Tuning a nanobody against Shufflon protein B

The target, Shufflon protein B from Streptomyces (possibly a single domain of it): MRVVESSEVTIPPAAGGYPGRAVAVAECPAGETRTGGGAVVTAGNSYADRYHLTASAPISGERWWAFATNSDPSNAGTLKAYAICAKVVKNPTLTTP

The starting nanobody, numbered sequentially along its chain: QVQLQESGGGLVQAGGSLRLSCAVSGSISSDDDMGWYRQAPGKQREFVASILIGGYTSYRDSVKGRFTISRDNAKNTVYLQMNSLKPEDTAVYYCNALKVGTGSGSPQPSYWGQGTQVTVSS

Computed backbone of the complex, before any changes:
């Protein structure tokens, strides 16, 4: 098993009466199956309650995605997604020596 | 670049239905987040509905059960089906795209359409 990280994505400050938004996606390498995932939102200041992870879920193509919002008017945060990846043997053949 | 063009607005009686369309041109993919927002005169623009990567949908509480967002990737079009319309749904409706970014530390681009007017009479 291994953990695959997305690029770190900026969650911009709120502007025009709307929160900043960001999406991150982590994708397992070819030949591996996503078995889990997660995400981290990092606040840009001491007001962590202004930064929200609003989605963290599996999606097709052996990927994990995350969505975050930021209501801080001045400071950006960051978002990163993680996929937990493994090679899985399907329908293994029983063999006897 | 990405351009968004809304259509399907108009005048409708309370209890009626409208379907808004957002035609998308430029480099946008089925993985990018799409949404609808609305703004009534003298009010702040507010969230209405979104369809996110993976097909996940989210709605403002006041429209749940009445509005449905959908995406046709073959036509590069996002729809908002609005049923059981009320006078308080009167607003300019804007389509929005949030492009999934690949660069570390860079803000993901966000695009807005010009809007389409929806007017619900009592």
């Amino acid at each position: 098993m291994r953990v695959v990280e997305s690029s770190e994505v900026t969650i911009p400050p709120a502007a025009g009466g709307y929160p900043g938004r960001a999406v991150a996606v982590a994708e397992c390498p070819a030949g591996e199956t996503r078995t889990g995932g997660g995400a981290v939102v990092t606040a840009g200041n001491s007001y962590a309650d202004r930064y929200h992870l609003t989605a963290s879920a599996p999606i097709s193509g052996e990927r994990w995605w995350a969505f975050a919002t930021n209501s801080d008017p001045s400071n950006a945060g960051t978002l990163k997604a993680y996929a937990i990846c493994a090679k899985v043997v399907k329908n293994p053949t029983l063999t006897t020596p | 670049q990405v351009q968004l063009q809304e259509s399907g607005g108009g005048l409708v009686q309370a209890g009626g239905s409208l379907r808004l369309s957002c035609a998308v041109s430029g480099s946008i993919s089925s993985d990018d987040d799409m949404g609808w927002y609305r703004q009534a005169p003298g009010k702040q623009r507010e969230f209405v509905a979104s369809i996110l990567i993976g097909g996940y949908t989210s709605y403002r509480d006041s429209v749940k059960g009445r509005f449905t967002i959908s995406r046709d990737n073959a036509k590069n079009t996002v729809y908002l089906q609005m049923n059981s319309l009320k006078p308080e749904d009167t607003a300019v409706y804007y389509c929005n795209a949030l492009k999934v970014g690949t660069g570390s530390g860079s803000p993901q681009p966000s695009y807005w359409g010009q809007g389409t007017q929806v007017t619900v009479s009592s």

The site was mostly a surface of strands. The binder's CDR3 lay along target residues E8 to T10 and across R21 and V23, while CDR2 covered a hydrophobic patch of I59, W65 and F67. CDR1 reached the target's R63, and the framework met Y18, in a loop, along with R21. All structures and outcomes here are a computer's predictions, and none was measured in a lab.

Each variant was built on the best design so far, called the reference, and compared with it. Substitutions are always in the binder.

1. D31->S + V100->T altered a CDR1 aspartate that formed a salt bridge with target R63 and a CDR3 valine that rested on V23. The variant ranked lower and could not be placed reliably on the target. Losing the charge or putting a hydroxyl against a hydrophobic residue could each have hurt, but the two were not separated.

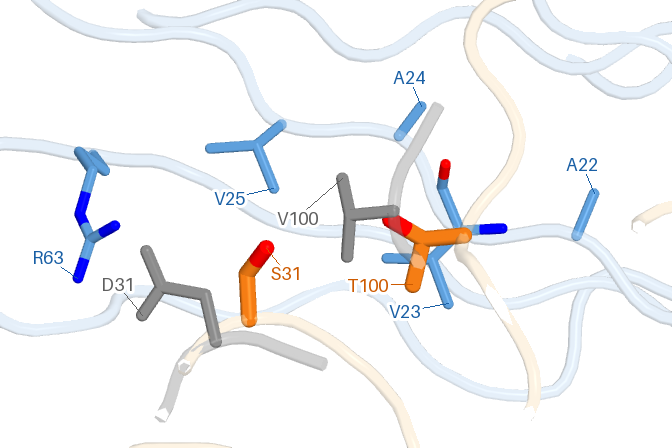
D31->S + V100->T overlaid on the reference pose near target V23 and R63, with old side chains gray, new ones orange and target residues blue. Here and below, any dashes link polar atoms that lie close in one sampled model; the text goes by what most predictions agree on, which may be fewer bonds.

2. Y56->L replaced a CDR2 tyrosine that touched target A57, I59 and W65 and hydrogen-bonded to the backbone of P58. Predicted binding was weaker, and the pose became uncertain. Leucine has neither the broad ring nor the hydroxyl, which probably mattered while this position lay against the target.

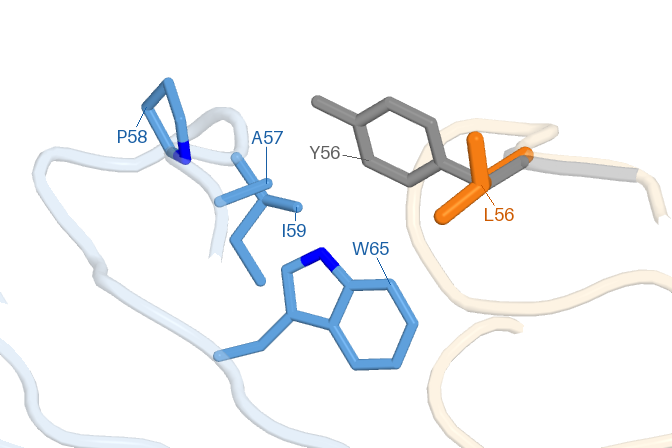
Y56->L overlaid on the reference pose, with target A57, P58, I59 and W65.

3. Q108->N shortened a CDR3 side chain that touched target V9 and V23 and hydrogen-bonded to the V23 backbone. The calculation strongly favored it, and it became the reference. Asparagine kept both V23 contacts and gave up V9. Nearby, binder S106 gained a backbone-to-backbone hydrogen bond with target T10 and P107 settled against that residue, while framework Q44 reached G17. The shorter amide may have let CDR3 sit closer to the target strand.

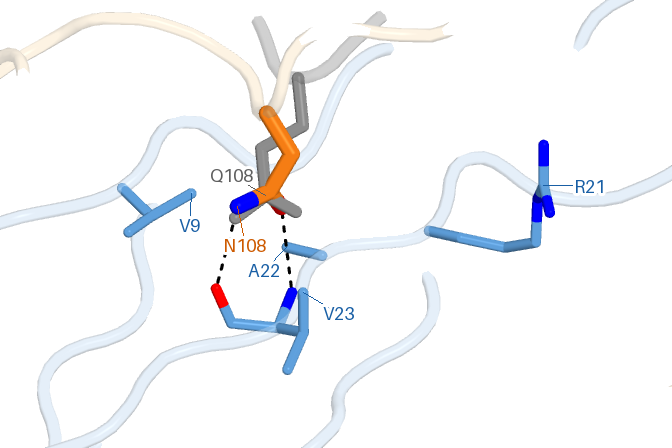
Q108->N beside target V9, R21, A22 and V23.

4. K99->P changed a CDR3 lysine that only grazed target V23. This was a far poorer predicted binder, with no dependable pose. Since the lysine made so little contact, the likely cause lay in the backbone, where proline removes an amide hydrogen and restricts the loop's shape.

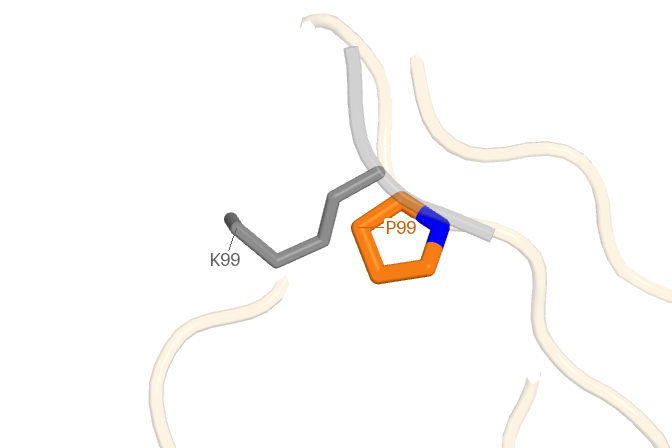
K99->P, with no target residue close enough to draw.

5. P107->K exchanged the proline resting on target T10 for a long, charged side chain. The variant was disfavored by the calculation. Lysine only brushed V9 and T10, and binder G105 lost its hydrogen bond to T10, although G103 gained one to S7. Proline probably helped hold this stretch against the strand.

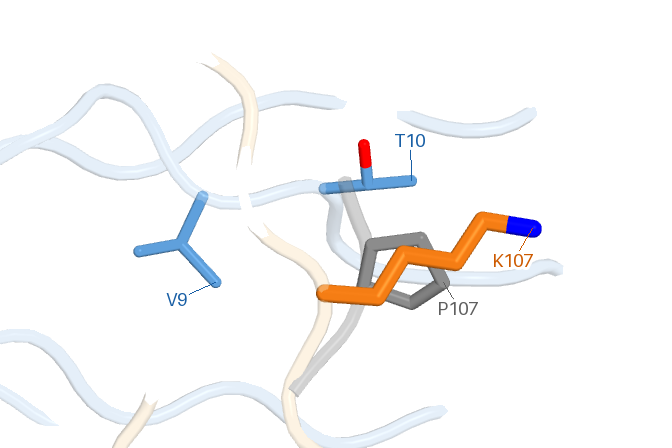
P107->K next to target V9 and T10.

6. N108->E put an acid in place of the asparagine bonded to the backbone of target V23. Predicted binding was much weaker, and no reliable placement emerged. Glutamate is longer, normally cannot donate a hydrogen bond, and would bring a charge into a valine-lined spot, any of which could have contributed.

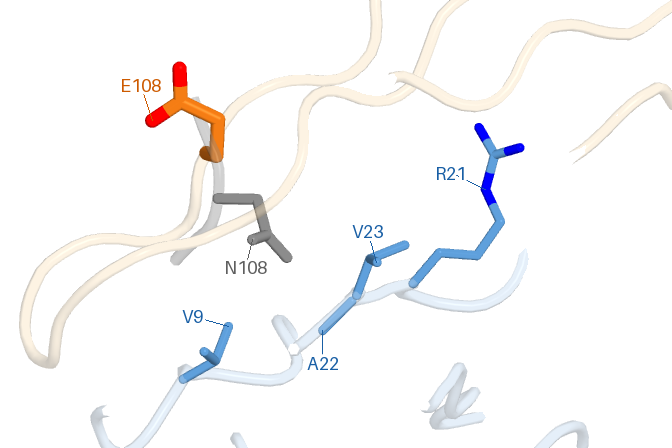
N108->E with target V9, R21, A22 and V23.

7. S104->A + N108->Q changed a serine at the fringe of target S7 and E8 and restored the original glutamine at the V23 contact. The pair ranked far lower. Alanine stayed peripheral, and glutamine touched V9 again while keeping the V23 hydrogen bond, but binder S106 and P107 lost their hold on T10. That pattern pointed toward the glutamine, though this variant alone could not assign the blame.

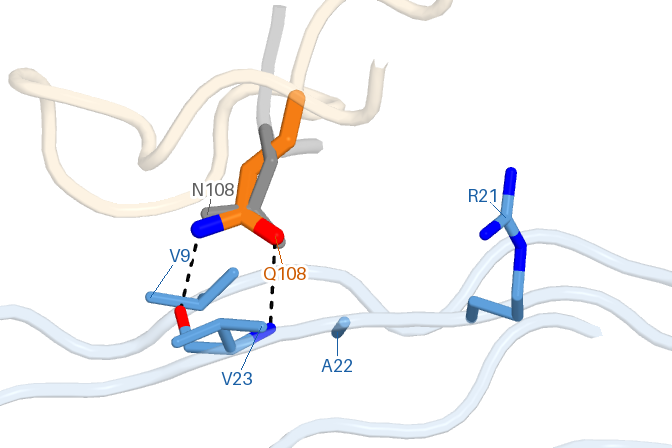
The N108->Q substitution, shown with target V9, R21, A22 and V23.

8. I53->L moved the branch point of a CDR2 side chain lying on target I59 and W65. The ranking was essentially unchanged, so isoleucine stayed. Leucine touched the same two residues, suggesting that the patch accepted either shape of aliphatic side chain.

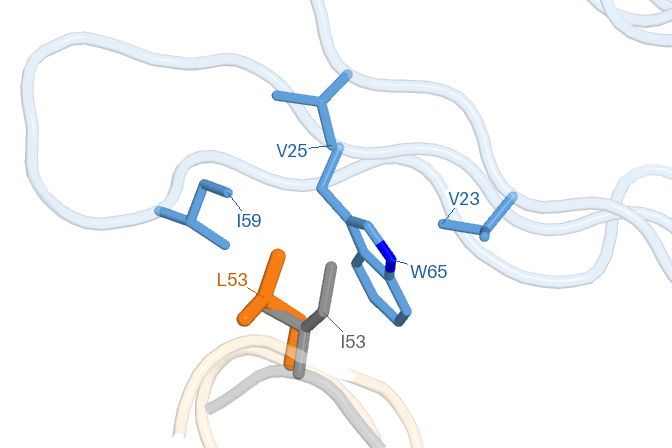
I53->L among target V23, V25, I59 and W65.

9. D33->E lengthened a CDR1 acid that, in this reference, made only marginal contact with target F67. Predicted binding was stronger, and the substitution was carried forward. Glutamate formed a salt bridge with target R21 and lay against F67, so the extra methylene apparently gave it the reach to do both. Binder D31, L98 and T102 also gained contacts, while Y56 came away from W65.

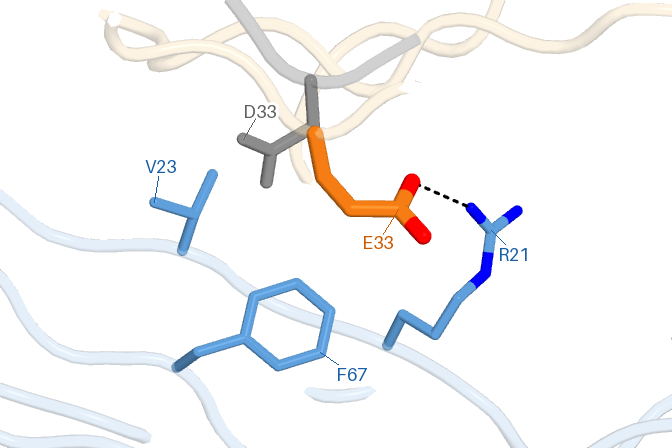
D33->E with target R21, V23 and F67.

10. N108->H placed a ring where asparagine met target V23 and its backbone. The calculation heavily disfavored it. Histidine made no lasting contact with the target, and binder L98 lost A22 and F67. The ring was probably too bulky, or wrongly shaped, to reproduce the amide's hydrogen bond.

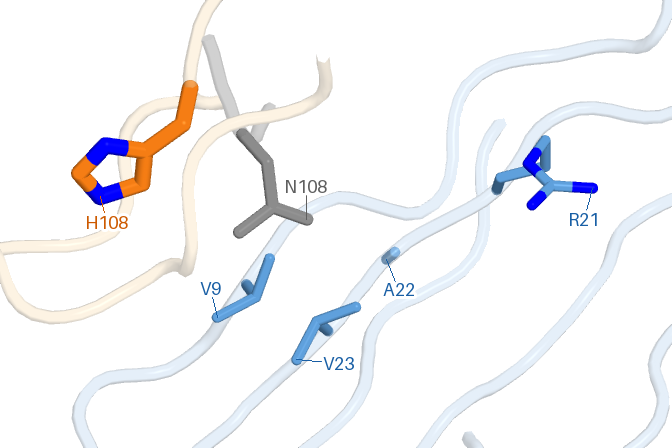
N108->H near target V9, R21, A22 and V23.

11. S106->P replaced the CDR3 residue whose backbone paired with that of target T10. The result was a much poorer predicted binder. Proline only skimmed V9 and T10, and framework contacts shifted around G16 and Y18. With no amide hydrogen and a constrained backbone, proline was presumably unable to continue the strand pairing.

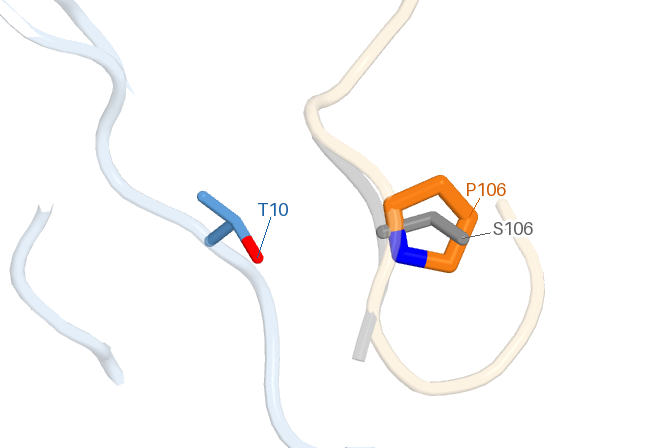
S106->P beside target T10.

12. N108->Q, this time alone, lengthened the amide bonded to the target's V23 backbone. It ranked far below the reference. Glutamine kept that bond and added V9, but binder V100 lost V25 and Q44 lost G16. The longer side chain was thus enough for a large predicted loss, perhaps because it nudged its neighbors out of position.

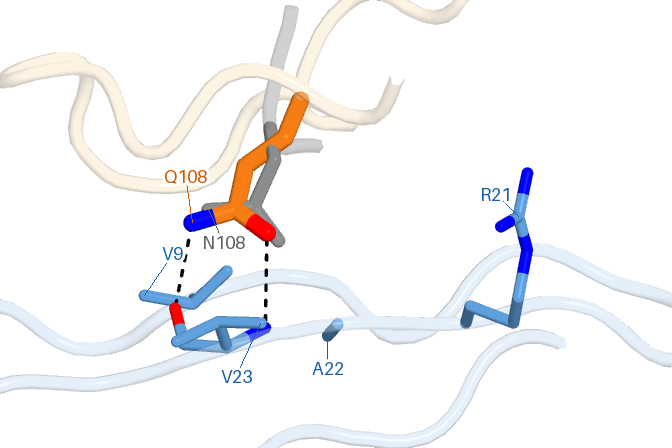
N108->Q with target V9, R21, A22 and V23.

13. L52->R introduced a charge where a CDR2 leucine lay on target W65 and F67. Predicted binding stayed about level, and leucine was retained. Arginine covered the same two rings, with some contacts gained and others lost elsewhere. Its long aliphatic stem and flat guanidinium group can both lie against aromatics, which may explain the tolerance.

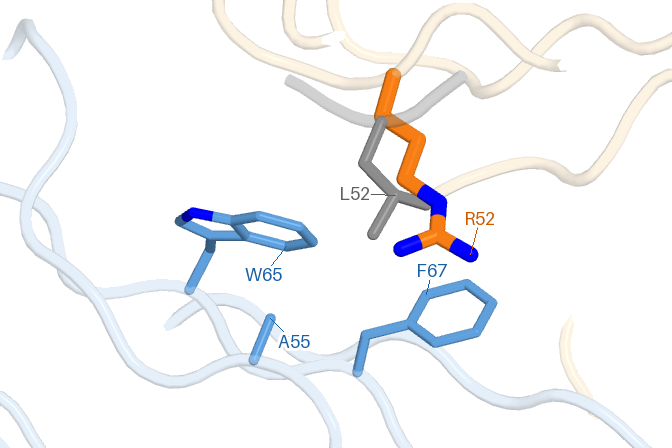
L52->R with target A55, W65 and F67.

14. Y56->L + G103->S changed the CDR2 tyrosine, which by now had no steady contact with the target, and a CDR3 glycine at the edge of S7 and E8. The pair was favored by the calculation and became the reference. Leucine also stayed clear of the target and serine remained marginal, but binder T102 gained contact with V9 and S104 hydrogen-bonded to the E8 backbone. Serine may have steadied the loop, and the tyrosine had less to lose than in variant 2, but neither substitution can be credited alone.

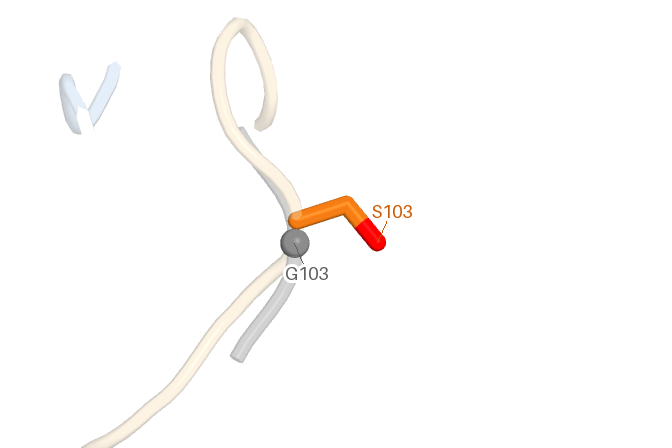
The G103->S substitution, with no target residue near enough to show.

15. D31->E + S103->N lengthened the acid paired with target R63 and enlarged the serine near S7 and E8. The variant ranked about level, and neither substitution was kept. Glutamate preserved the salt bridge, asparagine only grazed E8, and binder T102 lost its hydrogen bond to S7. The R63 pairing appeared to accommodate either acid.

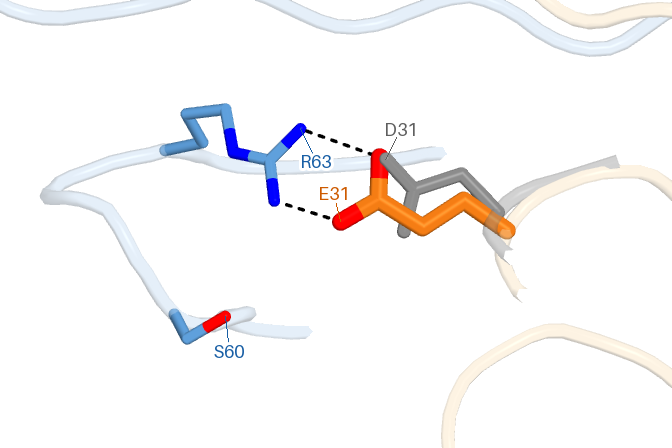
The D31->E substitution beside target S60 and R63.

16. S110->M enlarged a CDR3 residue that scarcely reached target R21. The calculation showed no clear preference, so serine remained. Methionine was just as peripheral, and its added hydrophobic surface seemed to find nothing to cover.

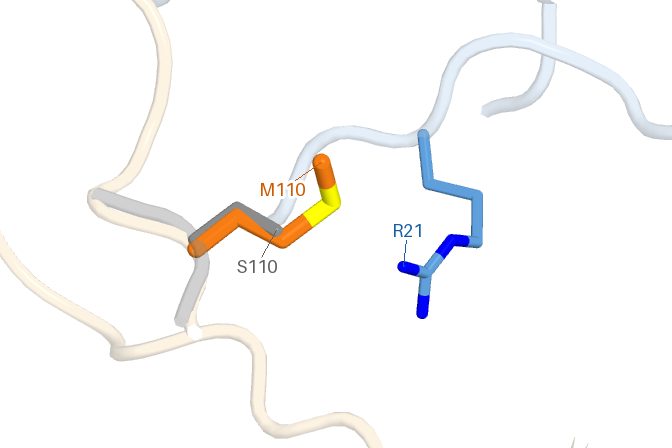
S110->M near target R21.

The best design was variant 14, carrying D33->E + Y56->L + G103->S + Q108->N. It ranked far above the start, with a confidently predicted interface.

Its sequence: QVQLQESGGGLVQAGGSLRLSCAVSGSISSDDEMGWYRQAPGKQREFVASILIGGLTSYRDSVKGRFTISRDNAKNTVYLQMNSLKPEDTAVYYCNALKVGTSSGSPNPSYWGQGTQVTVSS

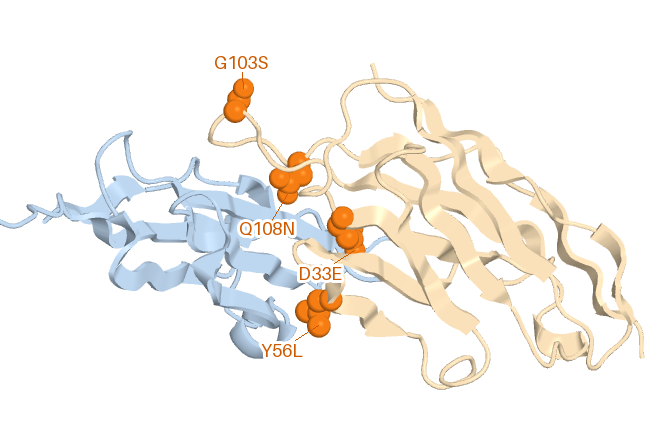
The final complex, with the target pale blue, the binder pale orange and side chains that differ from the start as orange spheres.

Against this target, the predictions favor a CDR3 that runs closely along S7 to T10, held largely by backbone hydrogen bonds from binder positions 102 to 106 and followed by proline at 107. Position 108 was especially selective: asparagine, bonded to the target's V23 backbone, far outranked glutamine, glutamate and histidine.

They also favor acids facing the target's arginines, with glutamate at binder 33 to reach R21 and either acid at 31 for R63. Binder Y37 and N96 added hydrogen bonds to R21, L98 and V100 covered R21, F67, V23 and V25, and the framework enclosed Y18, though none of these binder residues was varied alone. The target's I59, W65 and F67 patch suited side chains with substantial nonpolar surface at 52 and 53, with some freedom of shape. The value of tyrosine at 56 appeared to depend on whether it reached the target.

The changes to avoid, by these calculations, are proline at 99 or 106, lysine at 107, a longer or bulkier residue at 108, and the pairing of serine at 31 with threonine at 100.